Reshaping an antibody interface against a DUF721 protein

The target is a DUF721 domain-containing protein from Hydrocarboniphaga, possibly a single domain of it. Its site is mostly helical, with a polar loop and a mixture of hydrophobic and charged side chains. All structures, gains, losses and ties described here are computed, not measured.

Target sequence: MHDDAVSLIGTLRQQPHPLRDLIERAERISALDNALRQWTQEPWFQSIRLANIRGDTVVLFASNAAALVPLRYRQQELLSFLRDSLKLSCTRLETKVRLSVNRRFTRV

Starting antibody Fv: VH: QVQLVQSGAEVKKPGESVKVSCKASGYTFEFYPIHWVRQAPGQGLEWMGWIIVAFGATQYNEKFKGRVTITADKSTSTAYMELSSLRSEDTAVYYCARFGDSEQYWGQGTTVTVSS VL: DIQMTQSPSSLSASVGDRVTITCKASQNLSGGVAWYQQKPGKAPKLLISSESPQTSGVPSRFSGSGSGTDFTLTISSLQPEDFATYFCQQLMSYDYTFGQGTKVEIK

Antibody residues carry H: or L: for the heavy or light chain, target residues have no prefix, and numbering is sequential along each chain. Each design is built on the parent, the best sequence so far.

The first design combines H:Thr28→Tyr, at a position grazing Arg107 and Val108, with L:Ser50→Arg, where serine rests against Pro43. The modelled interface deteriorates sharply. No reliable pose emerges, so contacts cannot explain the loss.

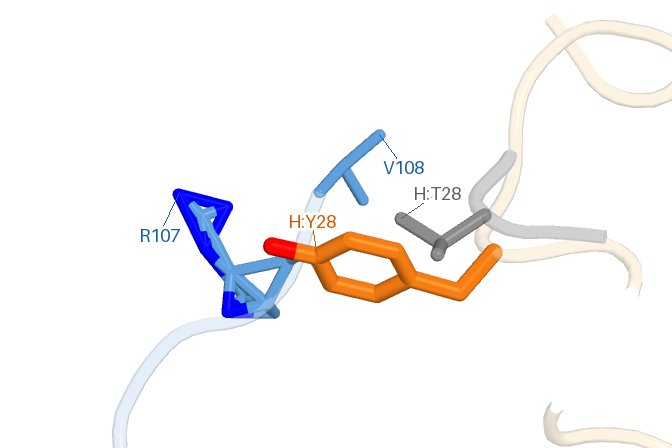
H:Thr28→Tyr is overlaid on the parent's pose near Arg107 and Val108, with the old side chain gray, the new one orange and target residues blue. Here and below, any dashes link polar atoms that lie close in one sampled model; the text counts only contacts that most of the models share.

Next come H:Phe31→Leu, H:Phe55→Leu and L:Met92→Tyr. H:Phe55 lies against Ala31 and Leu32, while backbone hydrogen bonds link H:Phe31 to Asn34 and L:Met92 to Thr40 and Arg74. The modelled interface improves greatly, and this becomes the parent. Those contacts persist, H:Leu31 reaches Glu27, and L:Tyr92 packs against Arg74 and hydrogen-bonds to Glu77. A ring with a hydroxyl plausibly suits this charged pair, though the three replacements share the credit.

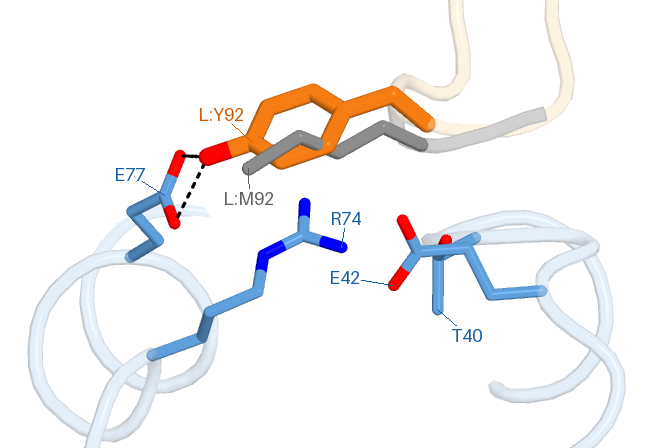
L:Met92→Tyr is shown with Thr40, Glu42, Arg74 and Glu77.

H:Leu31→Asn, H:Tyr32→Asn and L:Gln89→Thr alter side chains that contact Glu27, Asn34 and Gln41, respectively. Here the modelled interface deteriorates. H:Asn31 shifts to Ala31, H:Asn32 only brushes Asn34, and L:Thr89 loses the Gln41 hydrogen bond, suggesting a looser fit.

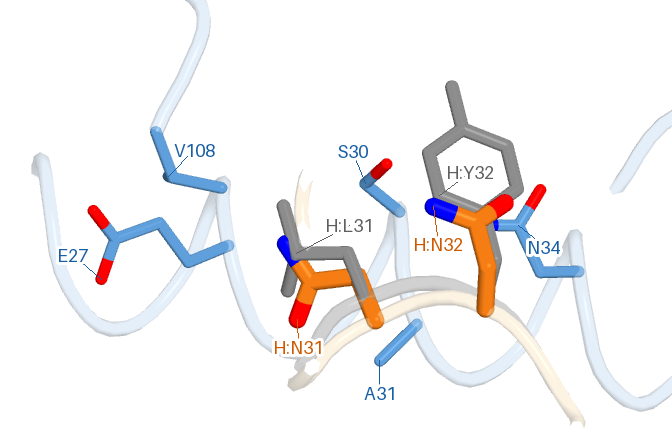
H:Leu31→Asn and H:Tyr32→Asn appear near Glu27, Ala31 and Asn34.

Another design pairs H:Tyr32→Leu with H:Asp101→His. The tyrosine leans on Asn34, and the parent's aspartate forms salt bridges with Arg37 and Arg49. A large deterioration follows. Leucine still meets Asn34, but histidine finds no stable partner, so the lost charge pairing may go uncompensated.

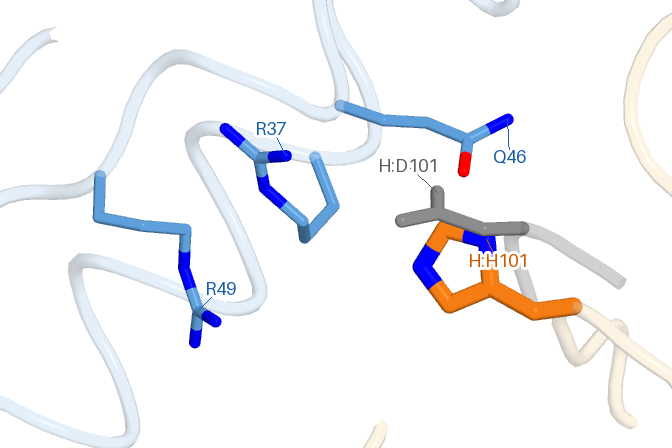
H:Asp101→His is shown with Arg37, Gln46 and Arg49.

A related design changes the same contacts through H:Tyr32→Leu and H:Asp101→Asn. Again the modelled interface deteriorates severely. Asparagine, similar in shape but neutral, trades the salt bridges for a hydrogen bond to Gln46. That may be a poor exchange, although H:Leu32 could be responsible in both designs.

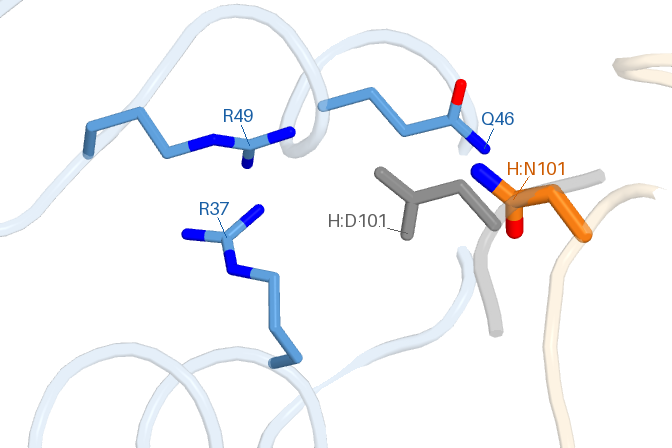
H:Asp101→Asn appears beside Arg37, Gln46 and Arg49.

L:Ser93→Ile and L:Tyr96→Glu replace a serine skimming Trp39 and Gln41 and a tyrosine that hydrogen-bonds to Gln38 and lies against Gln41. The modelled interface deteriorates markedly. The antibody cannot be placed with confidence, leaving the cause open.

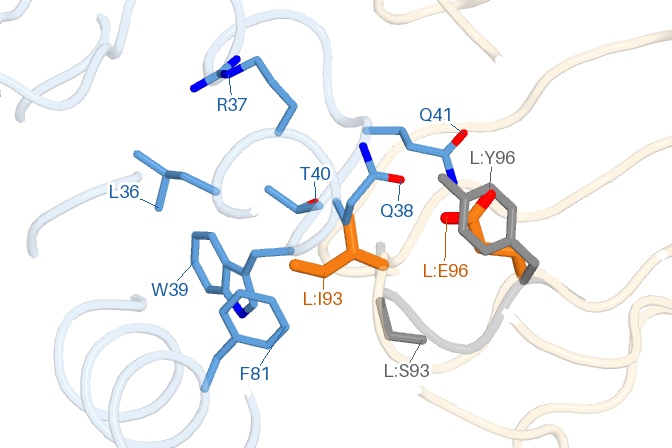
L:Ser93→Ile and L:Tyr96→Glu are overlaid on the parent's pose near Gln38, Trp39 and Gln41.

L:Tyr96→Glu is then joined by L:Leu91→His and L:Tyr92→Leu. The L:Leu91 backbone holds Thr40, Gln41 and Glu42, while the L:Tyr92 side chain engages Arg74 and Glu77. The result is a steep deterioration. L:His91 loses the Glu42 bond, L:Leu92 keeps only a backbone bond to Arg74, and L:Glu96 makes no lasting contact. Together these probably loosen the hold on the target's loop.

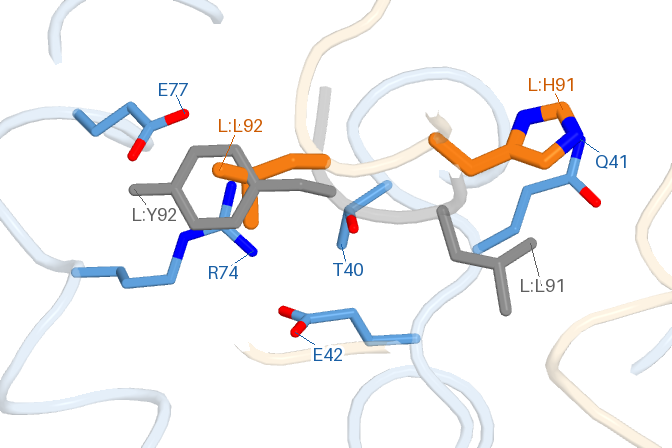
L:Leu91→His and L:Tyr92→Leu are shown with Thr40, Gln41, Glu42, Arg74 and Glu77.

In the heavy chain, H:Leu31→Tyr changes a contact with Glu27, and H:Asp101→Glu lengthens the partner of Arg37 and Arg49. The modelled interface deteriorates strongly. Tyrosine settles on Ala31, and glutamate meets Gln46 without forming the salt bridges. Conserving charge apparently does not conserve the geometry of an ion pair.

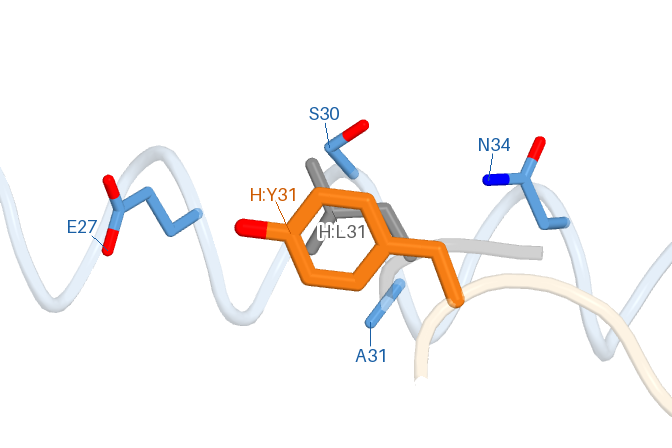
H:Leu31→Tyr appears with Glu27, Ser30, Ala31 and Asn34.

H:Leu55→Asp replaces a side chain resting on Ala31 and Leu32, alongside L:Gly31→Asn at the edge of Glu42 and Pro43. The deterioration is large, with no dependable pose. Placing a charge against hydrophobic residues may be costly, but no contacts confirm this.

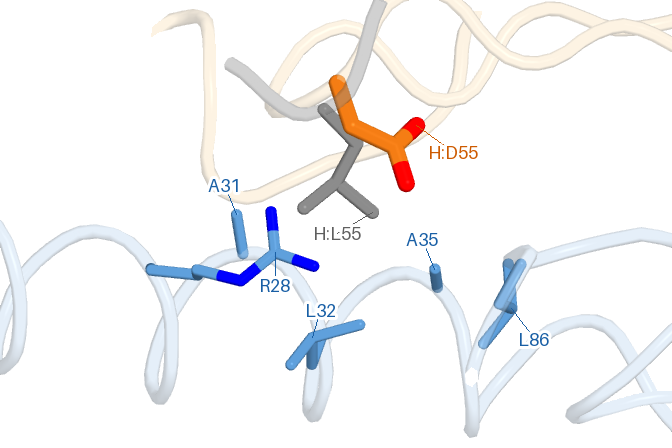
H:Leu55→Asp is overlaid on the parent's pose near Arg28, Ala31 and Leu32.

H:Asp101→Trp and L:Tyr96→Leu replace the salt-bridging aspartate and the tyrosine touching Gln38 and Gln41. The modelled interface improves, and both are carried forward. Tryptophan packs against Gln46 and hydrogen-bonds to it, while leucine has no persistent target contact. The broad ring may repay the lost salt bridges, or leucine may help indirectly; this design cannot separate the two.

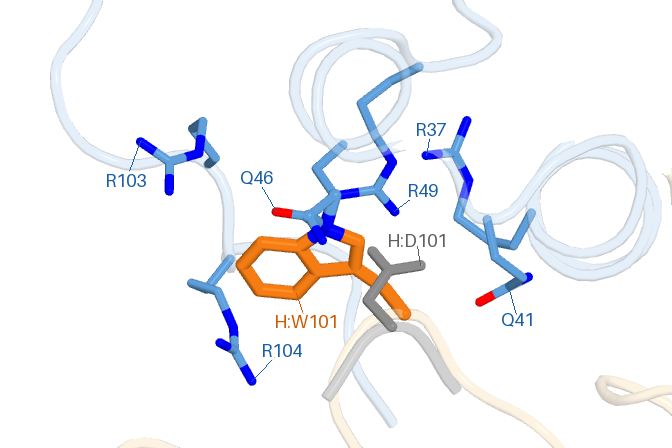
H:Asp101→Trp is shown with Arg37, Gln41, Gln46 and Arg49.

The following design makes H:Ala54→Leu, where alanine scarcely reaches Ala31, and L:Leu91→Thr, where leucine lies against Gln41 and Glu42. This pair improves the modelled interface and gives a new parent. H:Leu54 covers Arg28 and Ala31, probably filling unused space along the helix. L:Thr91 retains the backbone bonds to the loop and the packing against Gln41. Either replacement could supply the gain.

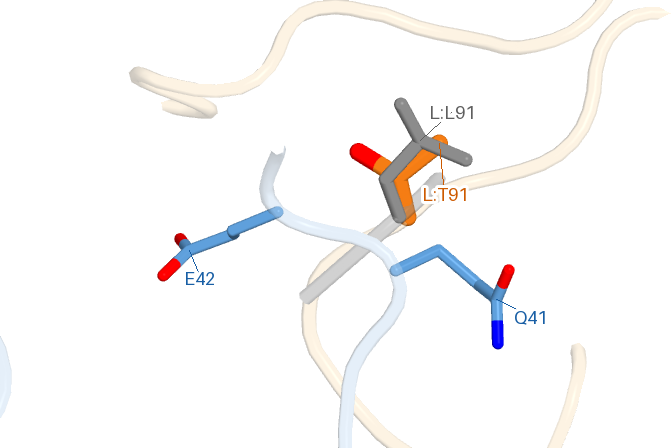
L:Leu91→Thr appears beside Gln41 and Glu42.

H:Gln59→Leu alters a marginal contact with Asp84 and Ser85, while L:Tyr92→Glu replaces the ring engaging Arg74 and Glu77. The modelled interface deteriorates sharply, and the pose shifts. H:Leu59 remains peripheral. L:Glu92 keeps its backbone bonds but loses the ring's contacts and sits near Glu42, where repulsion probably adds to the cost.

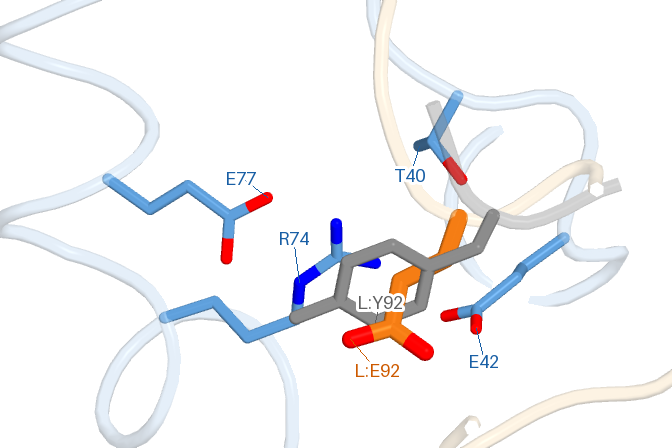
L:Tyr92→Glu is shown with Thr40, Glu42, Arg74 and Glu77.

H:Ile52→Leu, H:Gly100→Tyr and L:Gly31→Val come together. The isoleucine touches Ala35 and Leu86, H:Gly100 has no regular partner, and L:Gly31 grazes Glu42 and Pro43. The modelled interface deteriorates, even though H:Leu52 keeps its partners, H:Tyr100 reaches Asn34 and Arg37, and L:Val31 packs more closely. Elsewhere, H:Leu54 loses Arg28 and L:Thr91 loses its Glu42 bond, so added bulk may disturb the existing fit.

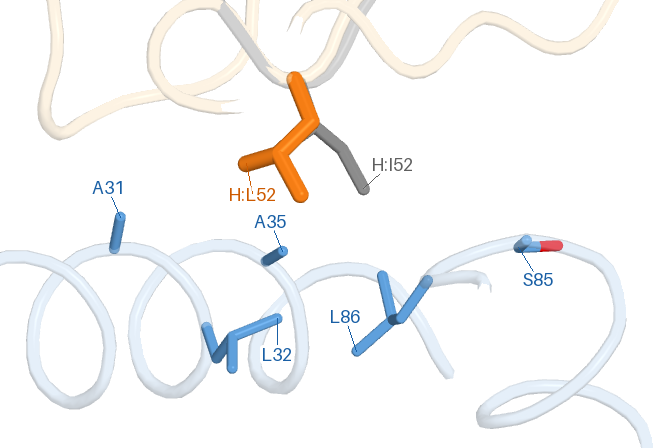
H:Ile52→Leu appears with Leu32, Ala35 and Leu86.

L:Tyr92→Ala and L:Ser93→Asp change the partner of Arg74 and Glu77 and its neighbour, which brushes Trp39. The modelled interface deteriorates greatly. Alanine retains only the backbone bonds, and aspartate makes glancing contacts. This again suggests that the tyrosine side chain matters, though the added charge may also hurt.

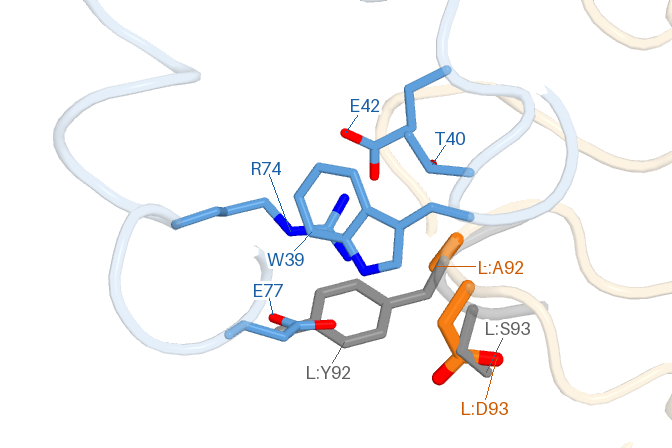
L:Tyr92→Ala and L:Ser93→Asp are shown with Trp39, Arg74 and Glu77.

H:Trp101→Val and L:Tyr94→Pro replace one ring lying against Gln46 and another against Trp39 and Phe81. The modelled interface is essentially unchanged, so the parent stays. Valine contacts Gln41 and Gln46. Proline, which lacks an amide hydrogen, loses a backbone bond to Trp39 but preserves the packing. Smaller nonpolar residues may suffice here, unless opposing effects cancel.

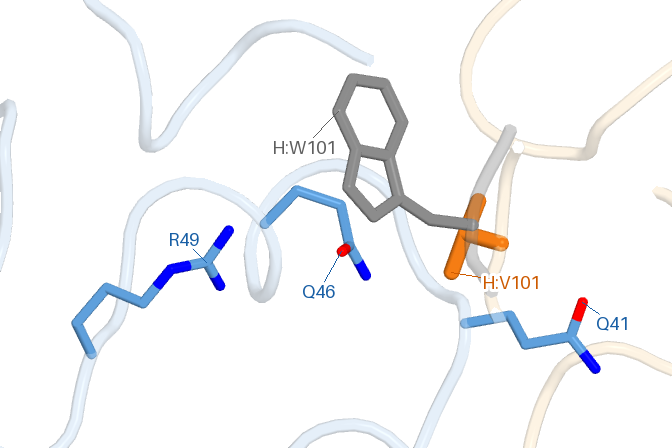
H:Trp101→Val appears beside Gln41, Gln46 and Arg49.

The best design overall carries H:Phe31→Leu, H:Ala54→Leu, H:Phe55→Leu, H:Asp101→Trp, L:Leu91→Thr, L:Met92→Tyr and L:Tyr96→Leu. Its interface is confidently modelled and greatly improved over the start.

Final sequence: VH: QVQLVQSGAEVKKPGESVKVSCKASGYTFELYPIHWVRQAPGQGLEWMGWIIVLLGATQYNEKFKGRVTITADKSTSTAYMELSSLRSEDTAVYYCARFGWSEQYWGQGTTVTVSS VL: DIQMTQSPSSLSASVGDRVTITCKASQNLSGGVAWYQQKPGKAPKLLISSESPQTSGVPSRFSGSGSGTDFTLTISSLQPEDFATYFCQQTYSYDLTFGQGTKVEIK

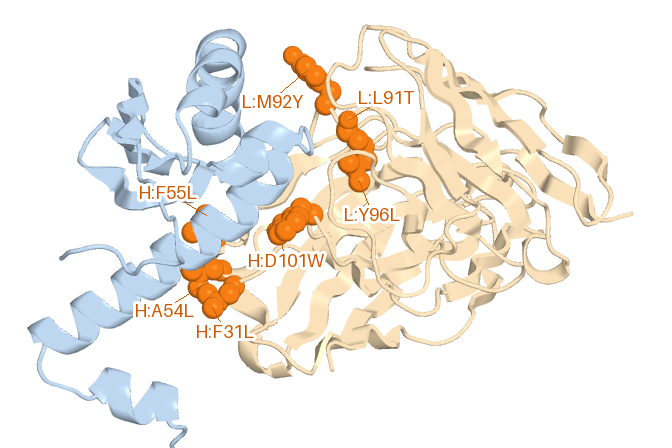
The final complex shows the target in pale blue and the antibody in pale orange, with side chains that differ from the start as orange spheres.

The predictions favor a light chain that holds the stretch from Trp39 to Glu42 through backbone hydrogen bonds from L:Thr91, L:Tyr92 and L:Tyr94. They favor tyrosine at L:92 for Arg74 and Glu77, and a side chain at L:94 that packs against Trp39 and Phe81. In the heavy chain, they favor aliphatic residues at H:31, H:52 and H:54 along the helix from Glu27 to Ala35, H:Tyr32 against Asn34, and H:Pro33, H:His35 and H:Trp50 around Gln38. At H:101, tryptophan or valine against Gln46 serves, at least alongside L:Leu96.

The predictions disfavor designs with acidic residues at H:55, L:92, L:93 or L:96, with histidine, asparagine or glutamate at H:101, or with added bulk at H:100 and L:31. Because every replacement comes with others, these preferences apply most securely to the combinations tried.